Target, the molybdenum cofactor biosynthesis protein MoaE from Enterococcus: MANIRLQKEPIDIATESDRLRSPFVGGIVTFSGTVREWTGDQQTAAIDYTAYEGMAQKEMQRLVEEIQTKQLSITLIHRIGRLQPMETAVFIGVAAPHRQAAFVACEYIIDRLKERVPIWKKEIAPNLAQEDI

Starting binder, a 120-residue nanobody: QVQLQESGGGLVQAGGSLRLSCAASGSNISRRFIGWYRQAPGKEREQVAGIFKDVLTDYADSVKGRFTISRDNDTVYLQMNSLKPEDTAVYYCAARGPSPERGGPVEYYWGQGTQVTVSS

Folding the sequences together gives this model.
Amino acid sequence: MANIRLQKEPIDIATESDRLRSPFVGGIVTFSGTVREWTGDQQTAAIDYTAYEGMAQKEMQRLVEEIQTKQLSITLIHRIGRLQPMETAVFIGVAAPHRQAAFVACEYIIDRLKERVPIWKKEIAPNLAQEDI
Amino acid sequence: QVQLQESGGGLVQAGGSLRLSCAASGSNISRRFIGWYRQAPGKEREQVAGIFKDVLTDYADSVKGRFTISRDNDTVYLQMNSLKPEDTAVYYCAARGPSPERGGPVEYYWGQGTQVTVSS
Repeated sequence: MANIRLQKEPIDIATESDRLRSPFVGGIVTFSGTVREWTGDQQTAAIDYTAYEGMAQKEMQRLVEEIQTKQLSITLIHRIGRLQPMETAVFIGVAAPHRQAAFVACEYIIDRLKERVPIWKKEIAPNLAQEDI
Repeated sequence: QVQLQESGGGLVQAGGSLRLSCAASGSNISRRFIGWYRQAPGKEREQVAGIFKDVLTDYADSVKGRFTISRDNDTVYLQMNSLKPEDTAVYYCAARGPSPERGGPVEYYWGQGTQVTVSS
């Protein structure tokens, strides 16, 4: 069972996490990739995520299919558009009967997502209004 | 490229046991989901069991409790116990791998198959 999508709206992590519960699940592993404002001394005011949405959706479905089994419930949601600091850009939830399978599958998904899916980010620096001369 | 070689098939009486082996080689084989599949005459090929690393396993309902998949490095095993005549089939090992083209179906890399025959 898999819930895989691109989304412009903020991700409702509490709802998505609750949807992974079932009488057969004994472990839920989640990963949230968030926008950092500070990387060392560098400040990020926002991040613009763009995608070739049809292909990105298909690649997200393909990478999940590579690891999917009957015992896993998988949610993979990536945001597109402009995100502010501390917003969640990607949510991955994996529910399994036991935690080891959930950890293994979650790690597989995030690593392949970063490698293969055509989603681009552009970090937006804080800019002051500038007068041209 | 991924290459898979099955072995261990044969003739066995009902109630007996066999152990199939799949020697896998190729790029990123340790990071691929590897499964056992079977095809009986006149039927479609079906997944029997699958494994990712040594912890994530999957079984068809028809074999659960009788078959055990396991992995030692690049070799995947299928221990088949309490065999029944309906388990008679050609058994294939396959790896699920990334497609070389975006947007296509998940690609499978297949072995040649090994015959398992269970007599009454």

The site was mostly helical, with a loop at target Q68 to Q71. Binder F52, V55 and L56 in CDR2 covered a largely hydrophobic patch including target I67, L72, V104 and Y108. Binder F33 and D58 met target T69, while CDR3 lay along the charged helix bearing target E59, R62, E65 and E66. Numbering is sequential along each chain, rather than by an antibody scheme.

All structures and binding effects here were computed, not measured. Each variant added mutations to the template, the best design so far.

The first variant, T57S with R102L and G104K, ranked lower than the template for predicted binding. Binder L102 packed against target M55 and E59, which the arginine had only grazed. However, position 104 lost its backbone hydrogen bond to target R62, and binder R96 lost one to target E66. A lysine beside R62 may have been unwelcome, since both are positive.

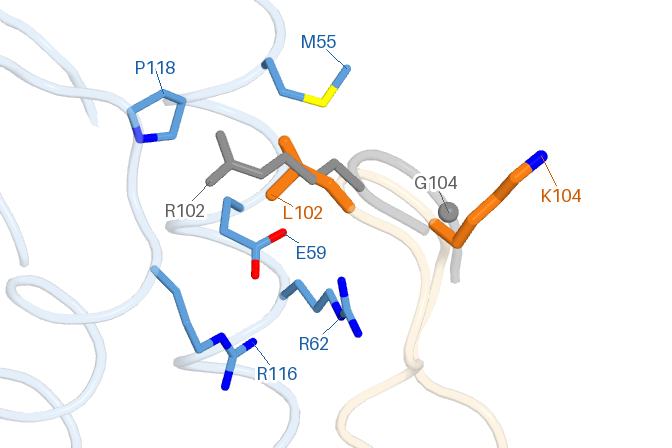
R102L and G104K near target M55, E59 and R62, with old side chains gray, new ones orange and target residues blue. Throughout, dashed lines are the polar contacts of just the one model drawn; a bond that most other predictions lack is treated as absent in the text.

D58S, Y59F and P105T together were predicted to weaken binding greatly. No reliable bound arrangement emerged. Binder D58 had rested against target T69 and K70 and hydrogen-bonded to the K70 backbone, whereas the other two residues made only glancing contact. Serine's shorter reach was a plausible cause.

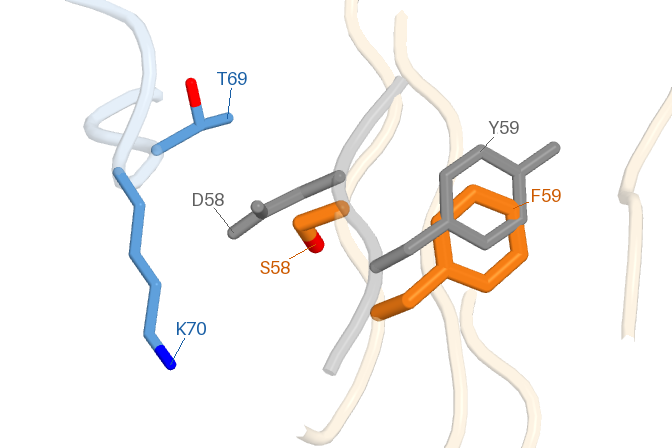
D58S and Y59F beside target T69 and K70.

One would have expected the F33I and V106P variant to bind far more weakly, and its placement was uncertain. Binder F33 had leaned on target T69, and binder V106 on target R62, E65 and E66. Isoleucine lacks the flat aromatic face and proline constrains the backbone, so either could have disturbed the fit.

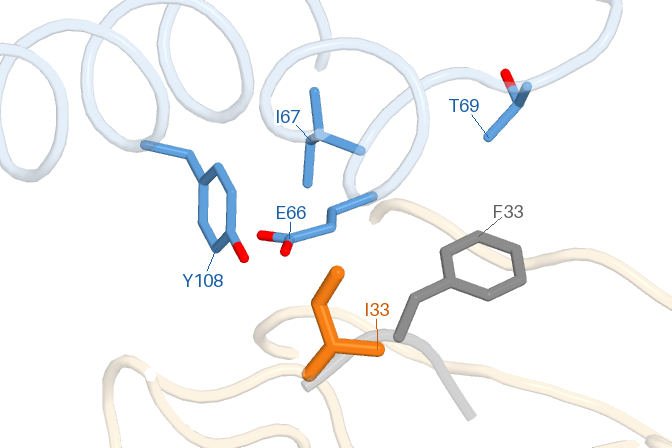
F33I with target E66, I67, T69 and Y108.

For G97Q with E101D, the computed verdict was worse binding. In CDR3, G97 had only brushed target E66, and E101 target E59 and R62. The variant could not be placed with confidence, and such faint contacts did not explain why.

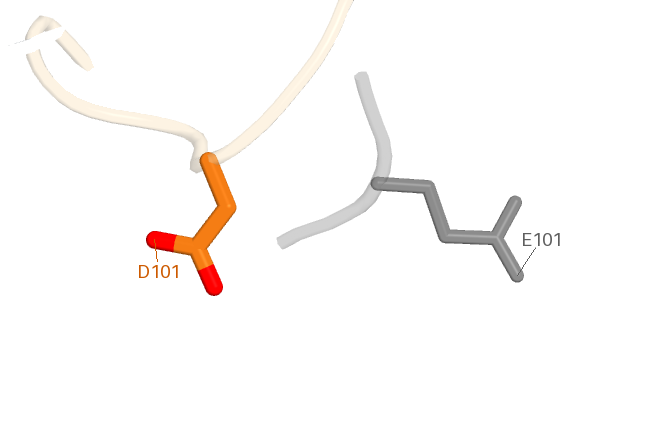
E101D overlaid on the template's pose, with no target residue close enough to draw.

Adding F52T and S99T made predicted binding much weaker, with no dependable model of the complex. Binder F52 had spanned target I67, V104 and Y108, a surface that small, polar threonine would probably cover poorly. S99T kept a hydroxyl but added a methyl group where the serine had hydrogen-bonded to target R62.

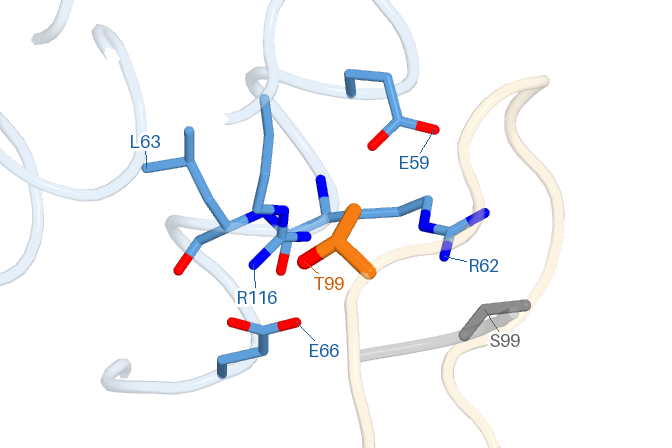
S99T overlaid on the template's pose, near target E59, R62 and E66.

Under R102V, G103W and P105Q, predicted affinity fell steeply. The binding geometry was left unresolved. Binder G103 had hydrogen-bonded to target E59 through its backbone, while its two mutated neighbors had touched the target only lightly. Tryptophan may have been too bulky for this turn, though the three effects could not be separated.

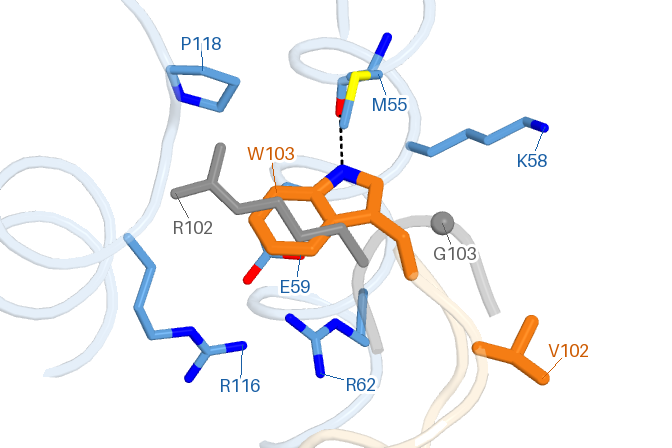
G103W and R102V near target M55, E59, R62 and P118.

Compared with the template, the R31Y, Y59R and G103D variant ranked lower for predicted binding. It had no trustworthy pose. Binder R31 and Y59 had merely skimmed target Y108 and K70, respectively. The new arginine may have been repelled by K70, or the aspartate may have disturbed the backbone bond to target E59.

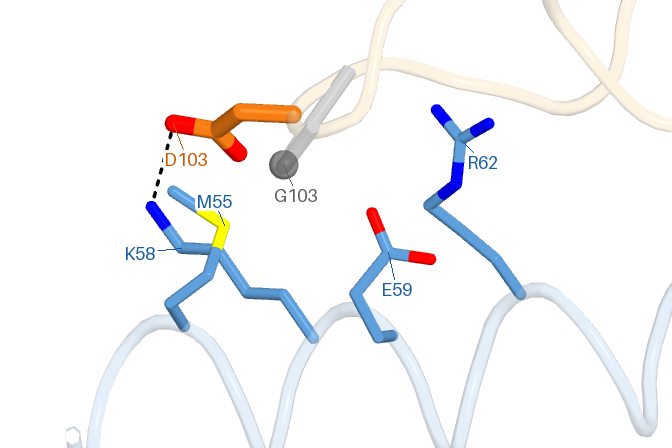
G103D with target M55, K58, E59 and R62.

The forecast for L56F with D58E was much weaker binding, again without a credible complex. Binder L56 had nestled among target I67, T69, L72 and A101, where a rigid ring might not fit. D58E kept the charge but lengthened a side chain already touching target T69 and K70.

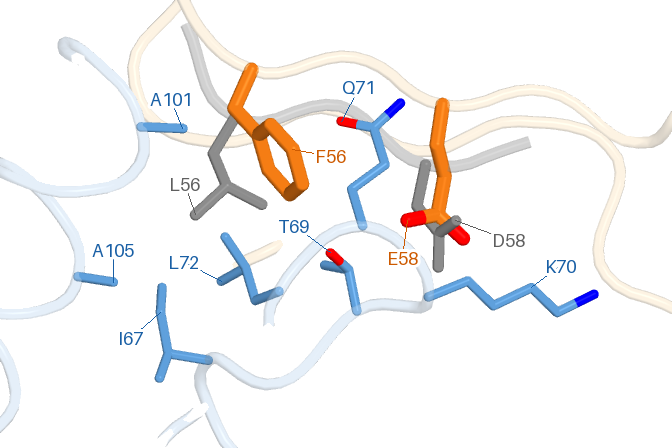
L56F and D58E among target I67, T69, K70, L72 and A101.

The G103E and V106H variant was expected to bind about as tightly as the template, which stayed in place. Binder E103 made no lasting contact, H106 kept only target E65, and S99 lost its bond to target R62. Perhaps in compensation, binder R96 gained a bond to the target E65 backbone and binder P98 settled against target E66. Glycine at 103 was evidently replaceable in this setting.

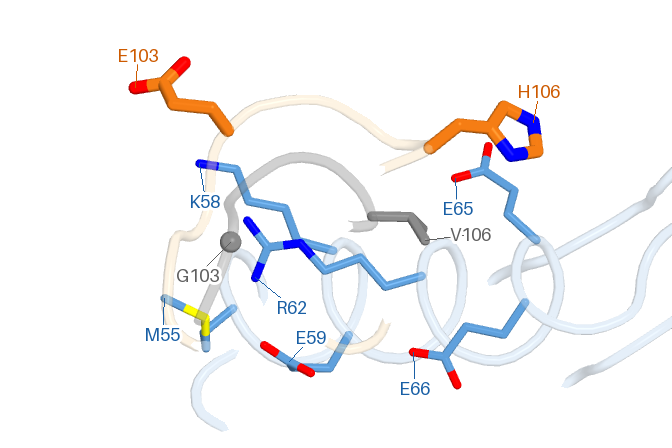
V106H and G103E along target E59, R62, E65 and E66.

Y59T, R102L and E107V came out better in the prediction, and this variant became the template. Binder T59 formed a backbone hydrogen bond with target K70, and L102 packed against target M55, E59 and P118, while position 107 remained out of steady contact. Binder R96 shifted its bond from the backbone of target E66 to that of E65, P98 gained packing on E66, and S99 let go of target R62.

Leucine plausibly suited the nonpolar methionine and proline better than arginine had. Yet R102L had also been in the unsuccessful first variant, so its companions mattered.

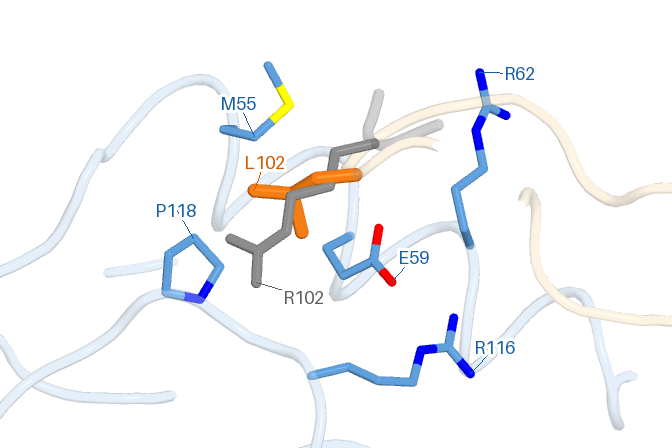
R102L near target M55, E59, R62 and P118.

Introducing V55H and V106K made predicted binding far weaker and left the binder's position in doubt. Binder V55 had packed against target Q100 and V104, where a larger, polar histidine may have fitted badly. Lysine at binder 106 could have complemented target E65 and E66, but it would also have approached the positive R62.

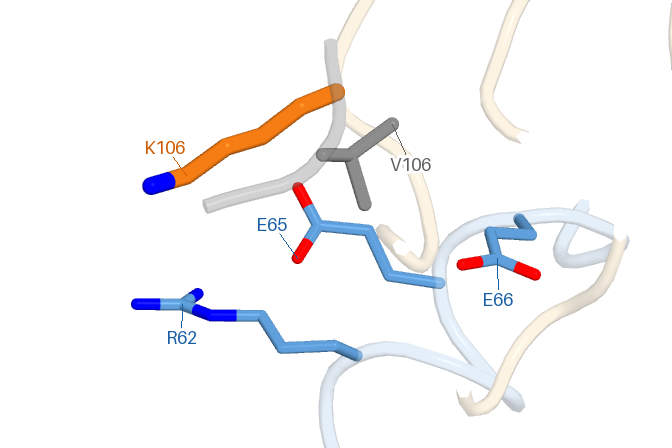
V106K overlaid on the template's pose, beside target R62, E65 and E66.

With G97L and L102I, predicted affinity rose, and both were carried into the new template. Binder I102 touched target M55, E59 and P118 just as leucine had, and L97 only brushed target E66, like the glycine before it. The contacts did not explain the gain, although replacing glycine might have steadied CDR3.

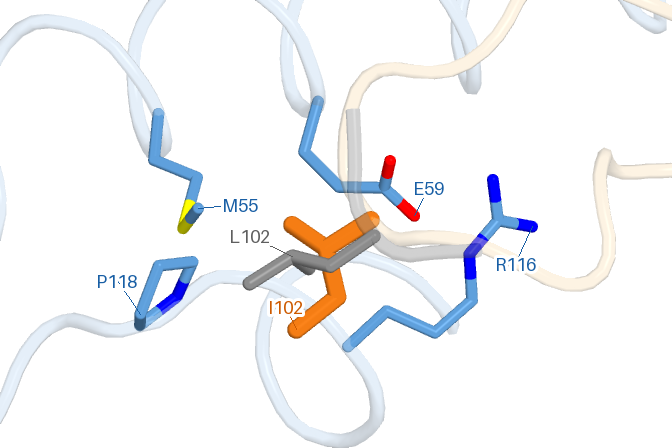
L102I against target M55, E59, R116 and P118.

The T57S, R96V and L97N variant ranked far below the template for predicted binding. No convincing pose was found. Binder R96 had packed on target E66 and hydrogen-bonded to the backbone of target E65 and Q68. Valine has neither the reach nor the side-chain donors for that, making it a likelier cause than the mutations at lightly engaged 57 and 97.

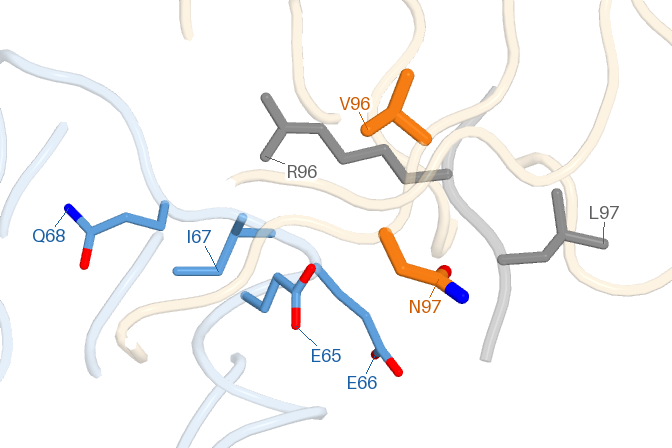
R96V and L97N overlaid on the template's pose, near target E65, E66 and Q68.

R31P with P105E was predicted to weaken binding severely, and the complex could not be modelled reliably. Binder R31 had sat near the like charge of target R112, and binder P105 had just grazed target R62, so the contacts offered little explanation. Adding a proline to CDR1 and removing one from CDR3 may have altered the loops' shapes.

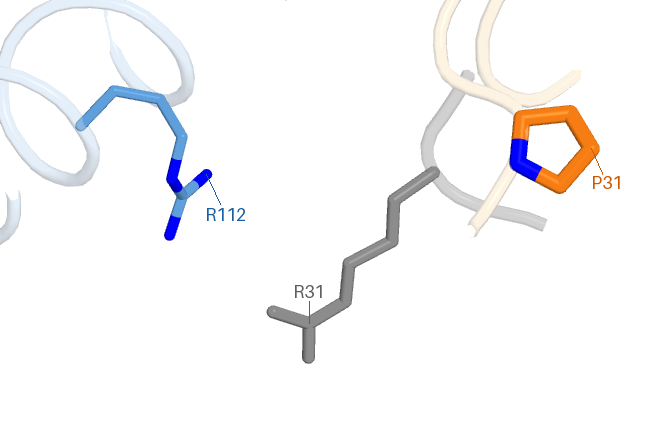
R31P overlaid on the template's pose, beside target R112.

One would have expected the D58E, L97G and E101S variant to bind more weakly. Binder E58 kept its packing on target T69 and added a bond to the target K70 backbone, so glutamate could fit there. In CDR3, however, S101 made no steady contact, P98 lost target R116, and I102 lost target P118. This was consistent with the restored glycine loosening the loop, though it did not prove it.

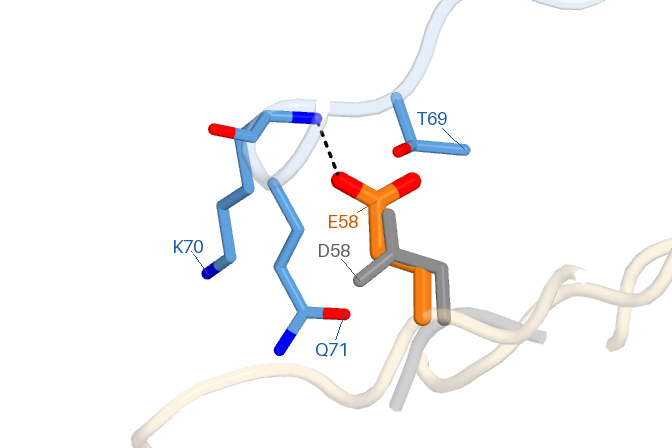
D58E beside target T69, K70 and Q71.

For D54T, E101S and I102Y, the computed result was roughly a tie, and the template was retained. Binder 54 had no steady contact before or after, and 101 still only skimmed target E59. Binder Y102 packed against target M55 and E59 but missed P118, suggesting that a ring was tolerated there without clear benefit.

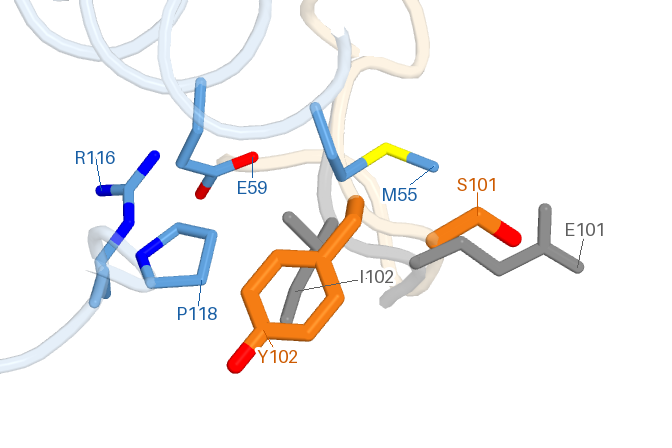
I102Y and E101S near target M55, E59, R116 and P118.

Adding D54T and I102L made predicted binding tighter, and this variant took over as the template. Binder L102 kept target M55, E59 and P118, and T54 still had no steady contact, but nearby binder L56 gained packing on target A105. Removing the aspartate may have let CDR2 settle differently, although neither mutation was tested alone.

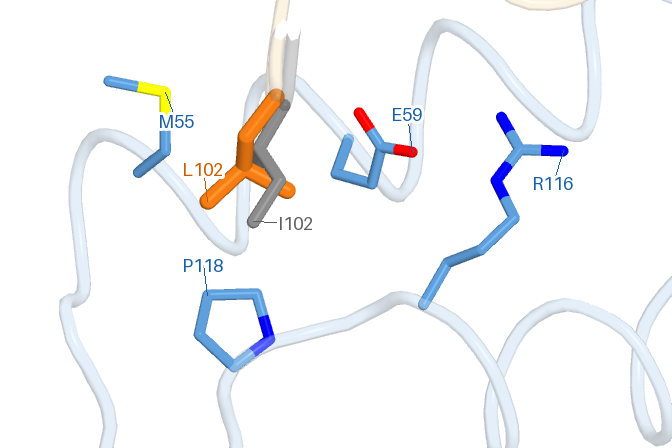
I102L against target M55, E59, R116 and P118.

Under R31K and R96Y, predicted affinity dropped sharply, with no well-defined complex. R31K preserved the positive charge near target R112. R96Y removed the arginine that bonded to the backbone of target E65 and Q68, and tyrosine probably could not reproduce those bonds, echoing the variant with valine there.

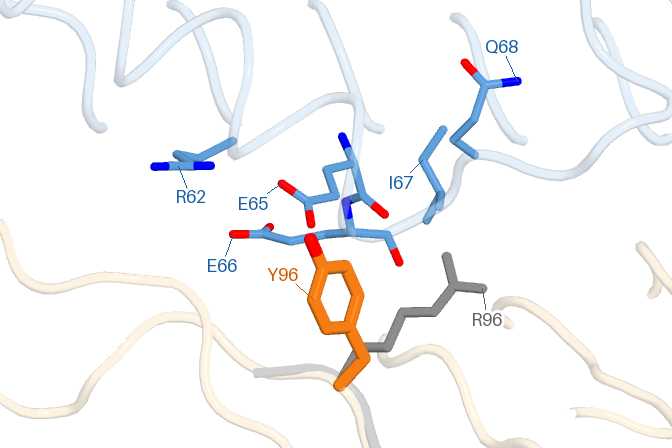
R96Y overlaid on the template's pose, near target R62, E65, E66 and Q68.

The best design overall carried D54T, Y59T, G97L, R102L and E107V. Its predicted binding was far better than that of the starting nanobody, and its modelled interface was confident.

Final sequence: QVQLQESGGGLVQAGGSLRLSCAASGSNISRRFIGWYRQAPGKEREQVAGIFKTVLTDTADSVKGRFTISRDNDTVYLQMNSLKPEDTAVYYCAARLPSPELGGPVVYYWGQGTQVTVSS

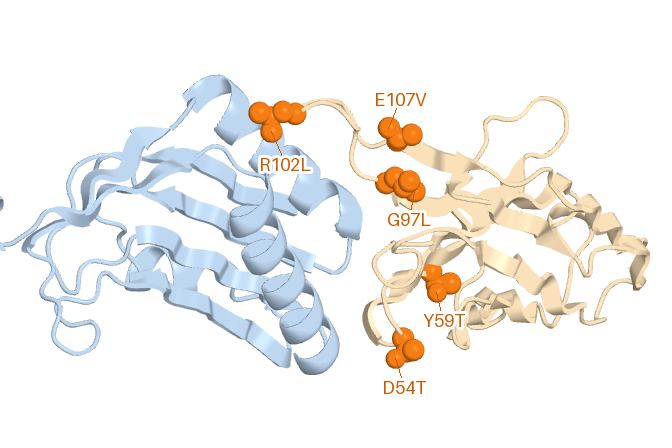
The final complex, with the target pale blue, the binder pale orange and side chains that differ from the start as orange spheres.

Against this target, the predictions favored keeping a hydrophobic CDR2 face: binder F52 over target I67, V104 and Y108, compact V55 against target Q100 and V104, and L56 among target T69, L72, A101, V104 and A105. Beside target T69 they favored aromatic F33 and acidic D58 on the binder.

In CDR3, they favored arginine at 96 to reach the backbone of target E65 and Q68, proline at 98 against target E66 and R116, and leucine or isoleucine at 102 against target M55, E59 and P118. Binder G103 and G104 supplied backbone bonds along target E59 and R62, and binder V106 covered target E65 and E66, though glutamate at 103 with histidine at 106 was tolerated.

The changes to avoid were replacing binder R96, disturbing F33 or the hydrophobic CDR2 residues, putting lysine near target R62, and adding or removing loop prolines. Each was seen only alongside other mutations, so these cautions are inferences. The predicted gains came from keeping the main anchors while varying position 102 and residues at the interface's edge.